Scientist: The target is a bacterial PIN domain-containing protein: MALKLLVDTNIIIYHANGDQTLSNYLDKNHIHVSVFSEMELLSYSKITVQEEILLKEYLNAVTIIGFTDQLKNRAIELRRKFNLKLLDAIIAATSLEYGYTFFTADEDFRKIDNFDFVLYKR

The starting minibinder is: EDKKFLRKLFEIVEGMDEEELFETQEELYEEFKEEVDSSEKEFNRILRWLFFFKNNPKAKERLLKKLESQ

In silico complex, binder last:
Amino acid sequence: MALKLLVDTNIIIYHANGDQTLSNYLDKNHIHVSVFSEMELLSYSKITVQEEILLKEYLNAVTIIGFTDQLKNRAIELRRKFNLKLLDAIIAATSLEYGYTFFTADEDFRKIDNFDFVLYKR
Amino acid sequence: EDKKFLRKLFEIVEGMDEEELFETQEELYEEFKEEVDSSEKEFNRILRWLFFFKNNPKAKERLLKKLESQ
């Protein structure tokens, strides 16, 4: 049974840099990406035309999670309670509201009590 | 022109498993480095994106349509 994954920008970049451990998760599971992570990836100023074509098609193959009032309210709550950066609060809210398995390289998510996520270090 | 290059490279990658890609990526860069205006690291990312598409049939179909459309 495939897992429902939420991945952040850094995990996508690590996979693209040849991290074979991530291939087992990203190649065979349902990948979800916050619209804010999509914006971050596509706004990178040094992306080549060739890589941009492939990145856009990668993003077309994953599920992009938009911003809703429910995510907004949850993110406000998490940001206040755990003193999170705004984007981190939105990502954590997305994982919790939809029950995704969240992969990240950012240790700051440990601030959130009772939040199970996969901390990936290379 | 970029689409034609990506299609050619995809046909090469499609015949490889992950171990073959890892073992061959440096040689591929040396073969194609004049067609890419990017670093070896950026070229290797392109190979990894193509490998993802090879292993994901719906994404592969969409990519091939994009690369054949001008």

Colleague: Every structure and outcome here is a computer prediction, not a laboratory measurement.

Scientist: Binder A59, in helix 4, only grazes target A61. Is the A59L mutant predicted to bind less or more avidly?

Colleague: More avidly, so it becomes the parent sequence. The leucine merely brushes target E57 and A61, but binder E42 gains contact with target T48, and binder F52 with target A16. The benefit may be indirect.

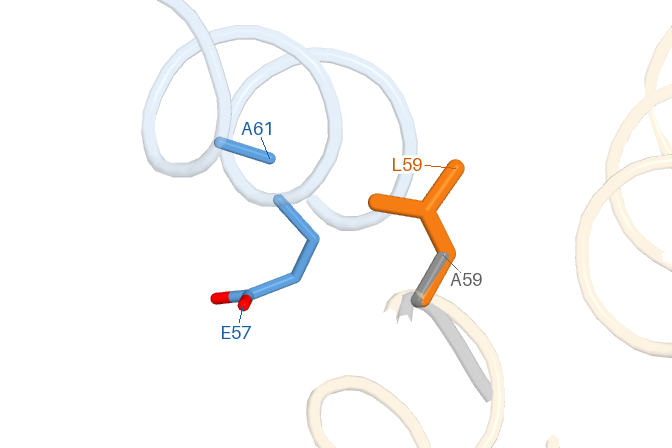
A59L near target E57 and A61, with the old side chain gray, the new one orange and target residues blue. Only one of the repeated predictions is pictured each time, with dashes for its possible hydrogen bonds; the description keeps to bonds found in a majority of the models.

Scientist: Binder W49, in helix 3, lies against target A16, L54, L55 and Y58. Does W49M give better predicted affinity?

Colleague: Yes, and it is carried forward. Methionine keeps all those contacts except Y58, while binder R62 gains a salt bridge to target E57. A flexible, nonpolar chain probably fits this hydrophobic patch better than a bulky ring.

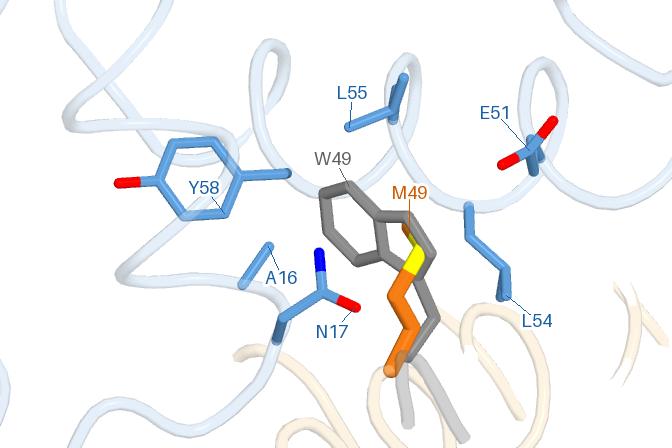
W49M with target A16, L54, L55 and Y58.

Scientist: Binder L6, in helix 1, touches target Q50 and I53. Is L6V worth it?

Colleague: Not for binding; little change is expected, so leucine stays. Valine reaches only Q50, and binder D2 loses its hydrogen bond to that target residue. A smaller aliphatic group nevertheless seems adequate.

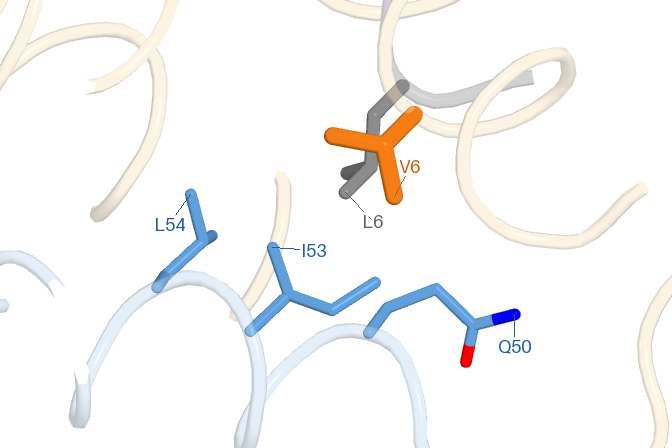
L6V with target Q50, I53 and L54.

Scientist: Binder F52, in helix 3, contacts target H15, A16 and Y58. Would F52Y help or hurt?

Colleague: Hurt, the predictions say. Tyrosine hydrogen-bonds to target H15 and D27 and reaches G18, but leaves Y58. The new bonds may not repay the lost nonpolar contact and the cost of pulling a hydroxyl out of water.

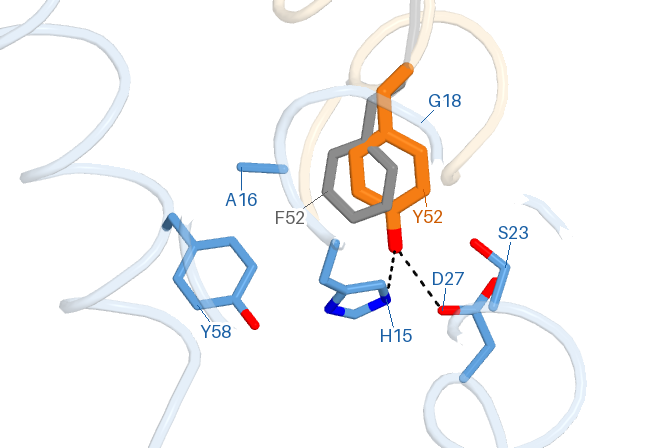
F52Y with target H15, A16, G18, D27 and Y58.

Scientist: Binder M49 rests on target A16, L54 and L55. Is M49N an improvement on the parent sequence?

Colleague: No, it's predicted to be a big step backward. The mutant has no reliable placement on the target. Asparagine is probably too short and polar for that patch.

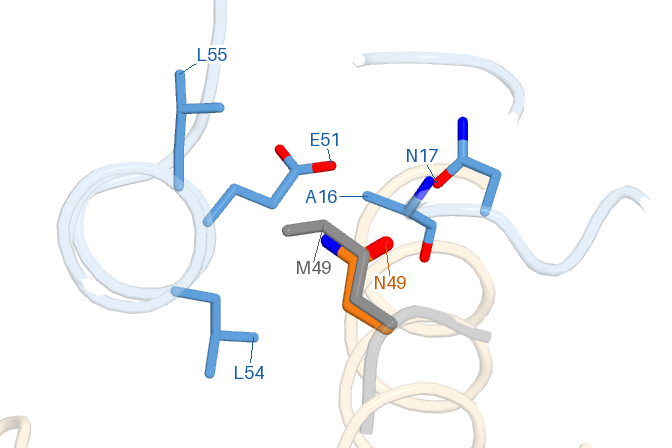
M49N with target A16, L54 and L55.

Scientist: Binder E42, in helix 3, meets target T48. Does the E42L mutant bind less or more avidly?

Colleague: Less avidly, as modelled. Leucine only skims target T48 and E51. This spot may prefer a polar or negatively charged side chain.

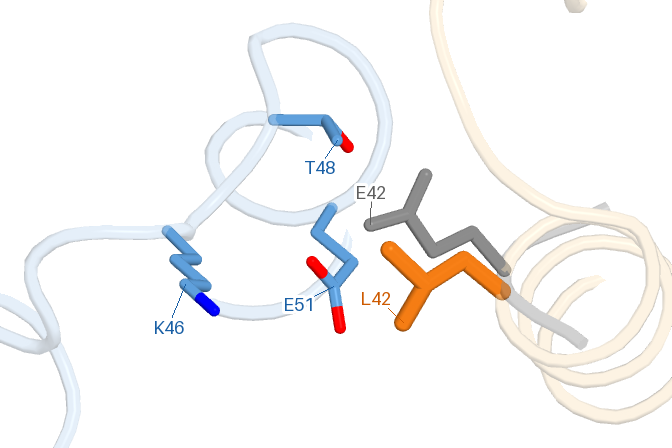
E42L with target K46, T48 and E51.

Scientist: Does F52M, replacing the binder ring beside target H15, A16 and Y58, give better affinity?

Colleague: No, predicted affinity is about equal, so phenylalanine stays. Methionine trades H15 for G18, and binder N56 gains a hydrogen bond to target D27. Unlike tyrosine, it keeps Y58, suggesting that this contact matters more than aromaticity.

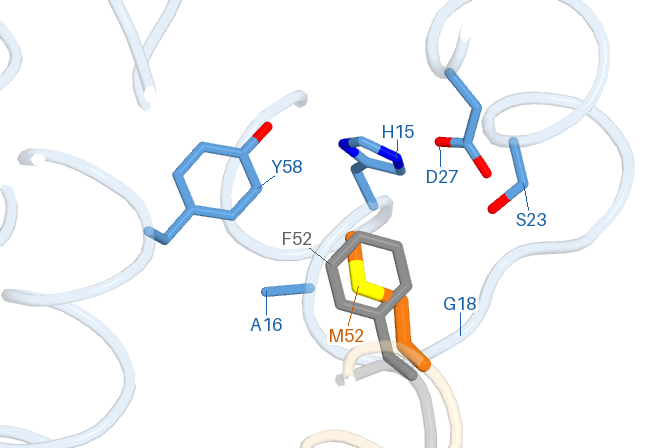
F52M with target H15, A16, G18 and Y58.

Scientist: Binder R45, in helix 3, forms a salt bridge with target E51. Is R45V worthwhile?

Colleague: Probably not; binding is predicted to fall. Valine makes only glancing contact with target N17 and E51. Losing the charge pair is the likely cause.

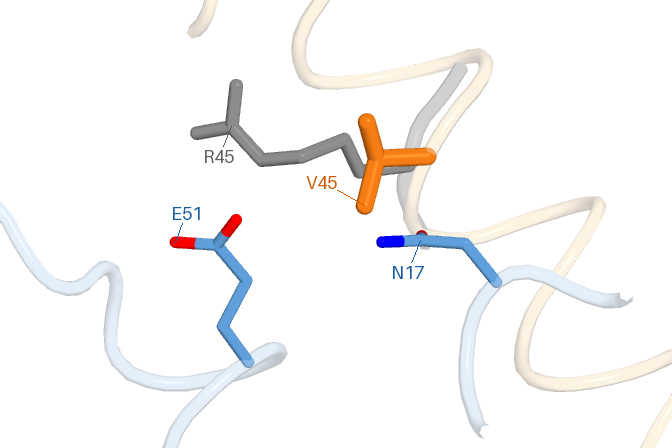
R45V with target N17 and E51.

Scientist: Would L6Q, at the binder leucine touching target Q50 and I53, help or hurt the interaction?

Colleague: It's expected to hurt badly, and no dependable bound arrangement emerges. Since valine is tolerated, the trouble is probably the polar amide, either at the interface or among the binder's own helices.

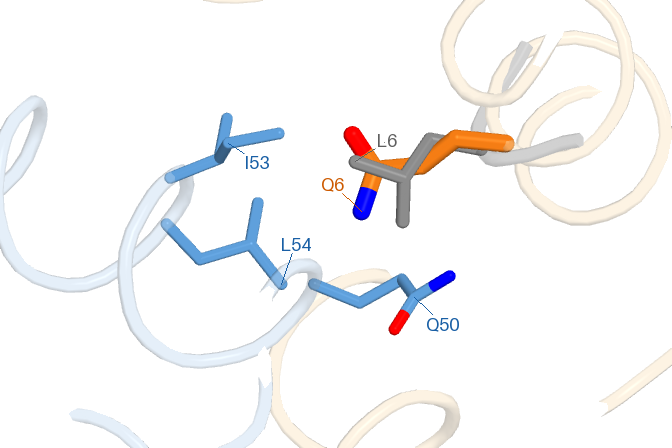
L6Q with target Q50, I53 and L54.

Scientist: Binder L63, in helix 4, leans on target L54. Is L63P an improvement?

Colleague: No, predicted binding is far weaker, and the complex's geometry becomes uncertain. Proline lacks the backbone hydrogen a helix needs, so it probably distorts helix 4 besides removing the leucine contact.

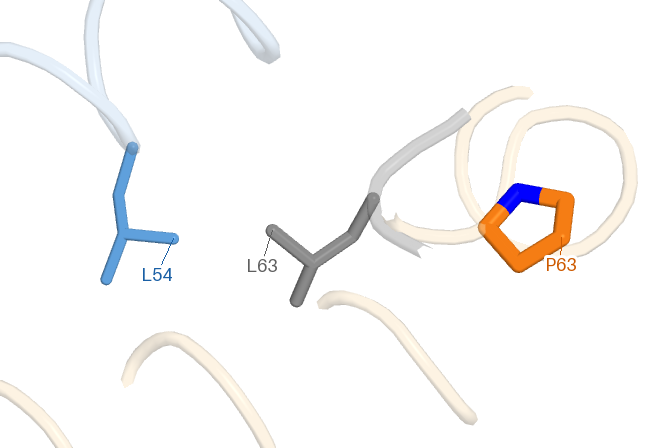
L63P with target L54.

Scientist: Binder S38, in a loop, has no consistent contact with the target. Does the S38L mutant bind less or more avidly?

Colleague: Much more avidly, by prediction, making it the new parent sequence. Leucine reaches target T48 and Q50, and binder F5 also meets Q50, although binder I46 loses target E51 and L54. The larger nonpolar chain probably extends the interface over surface that serine left uncovered.

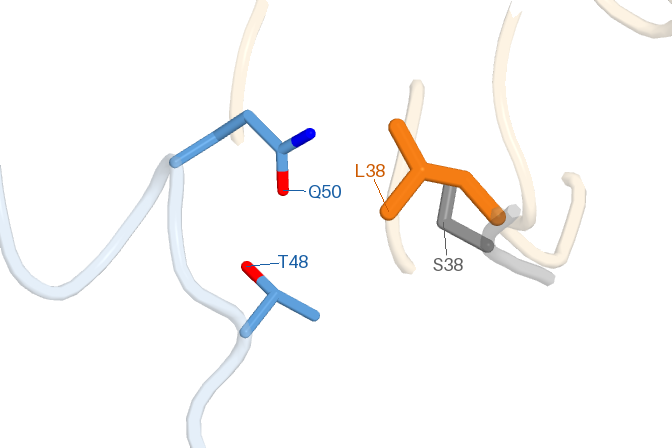
S38L with target T48 and Q50.

Scientist: Binder E42 still touches target T48. Does E42M give better affinity than this parent sequence?

Colleague: No, poorer affinity is predicted. Methionine contacts target T48 and E51, and binder R45 and I46 gain contacts too, so contacts alone don't explain it. Both replacements here remove a negative charge, which may suit nearby target K46.

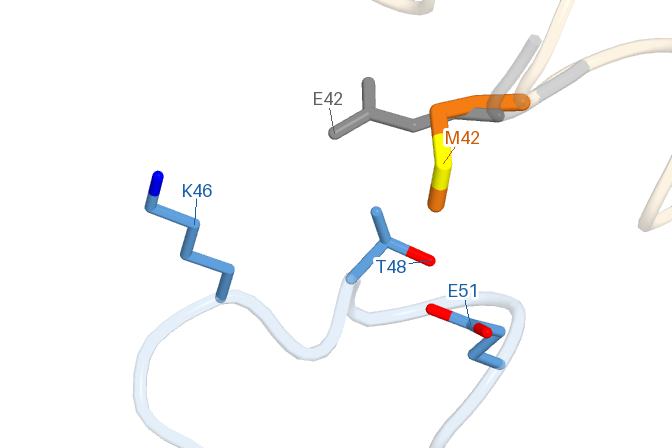
E42M with target K46, T48 and E51.

Scientist: What about L6Y, where the binder's leucine meets target Q50 and I53? Worth it?

Colleague: Probably not; a steep drop in binding is predicted. Tyrosine keeps both contacts, adds target L54 and hydrogen-bonds to the backbone of Q50. But binder D2, F53 and L63 lose target V49, Y58 and L54, respectively. The large ring may push its neighbors out of place.

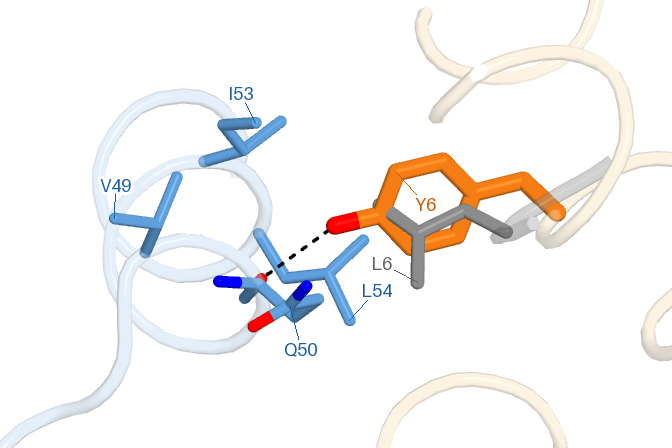
L6Y with target V49, Q50, I53 and L54.

Scientist: Binder L50, in helix 3, sits against target L54. Would L50F help or hurt?

Colleague: Hurt considerably, according to the modelling. Phenylalanine still touches L54, so the contacts offer no explanation. The space may be too tight for a ring.

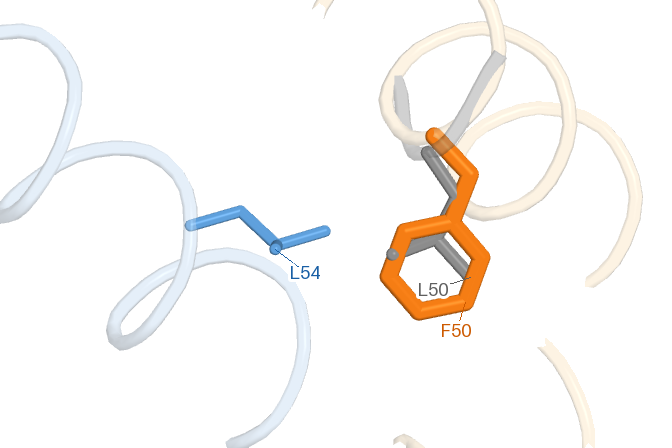
L50F with target L54.

Scientist: Is L50Q, at that same binder contact with target L54, an improvement?

Colleague: No, it's a large predicted setback, with no trustworthy docked structure. Together with the phenylalanine mutant, it suggests this position needs both leucine's shape and its hydrophobicity.

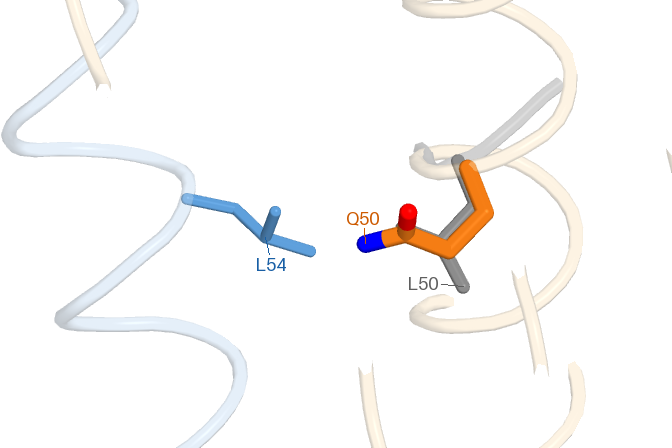
L50Q with target L54.

Scientist: Binder M49 covers target A16, L54 and L55. Does the M49F mutant bind less or more avidly?

Colleague: Less avidly, in the prediction. Phenylalanine touches the same residues, but like tryptophan it may be too bulky or rigid to settle among them as methionine does.

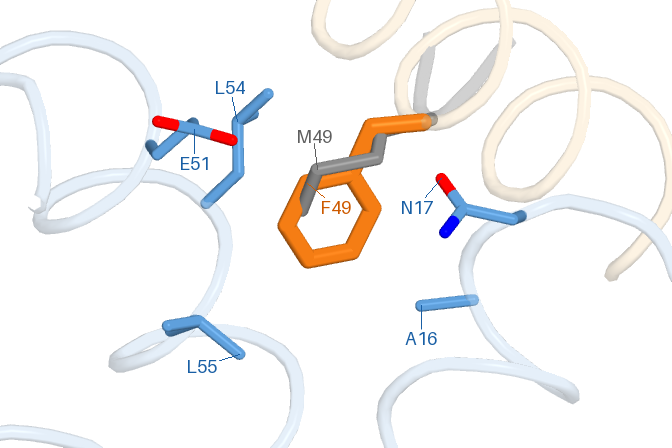
M49F with target A16, L54 and L55.

Scientist: Which design comes out best overall?

Colleague: S38L+W49M+A59L, which has a confidently modelled interface and is predicted to bind far better than the starting minibinder.

Its sequence is: EDKKFLRKLFEIVEGMDEEELFETQEELYEEFKEEVDLSEKEFNRILRMLFFFKNNPKLKERLLKKLESQ

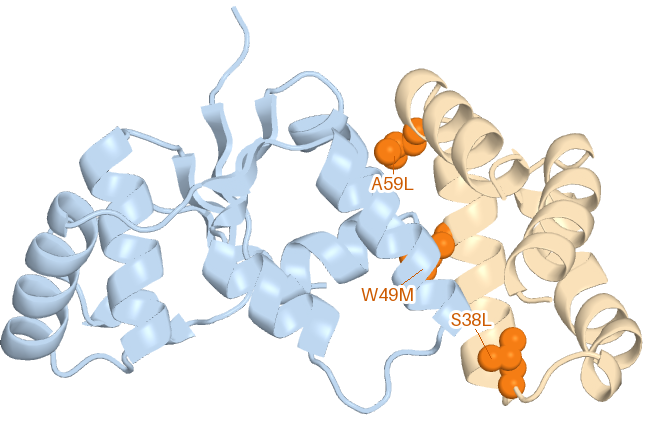
The final complex, with the target pale blue, the binder pale orange and side chains that differ from the start as orange spheres.

Scientist: So what does this target want from a binder?

Colleague: The predictions favor well-fitted nonpolar side chains around target A16, L54, L55 and Y58. On the binder, that means methionine at 49, leucine at 50, and phenylalanine or methionine at 52, with F53 and L63 also contacting target L54. Near target T48 and Q50, they favor binder L38 and a modest aliphatic residue, leucine or valine, at 6. Leucine at binder 59 is preferred to alanine despite little direct contact.

They also favor keeping binder R45 paired with target E51, and binder E42 beside target T48. They disfavor polar amides or aromatic rings at binder 6, 49 and 50, tyrosine at 52, and proline at 63. Extra contacts or hydrogen bonds alone don't guarantee better predicted binding.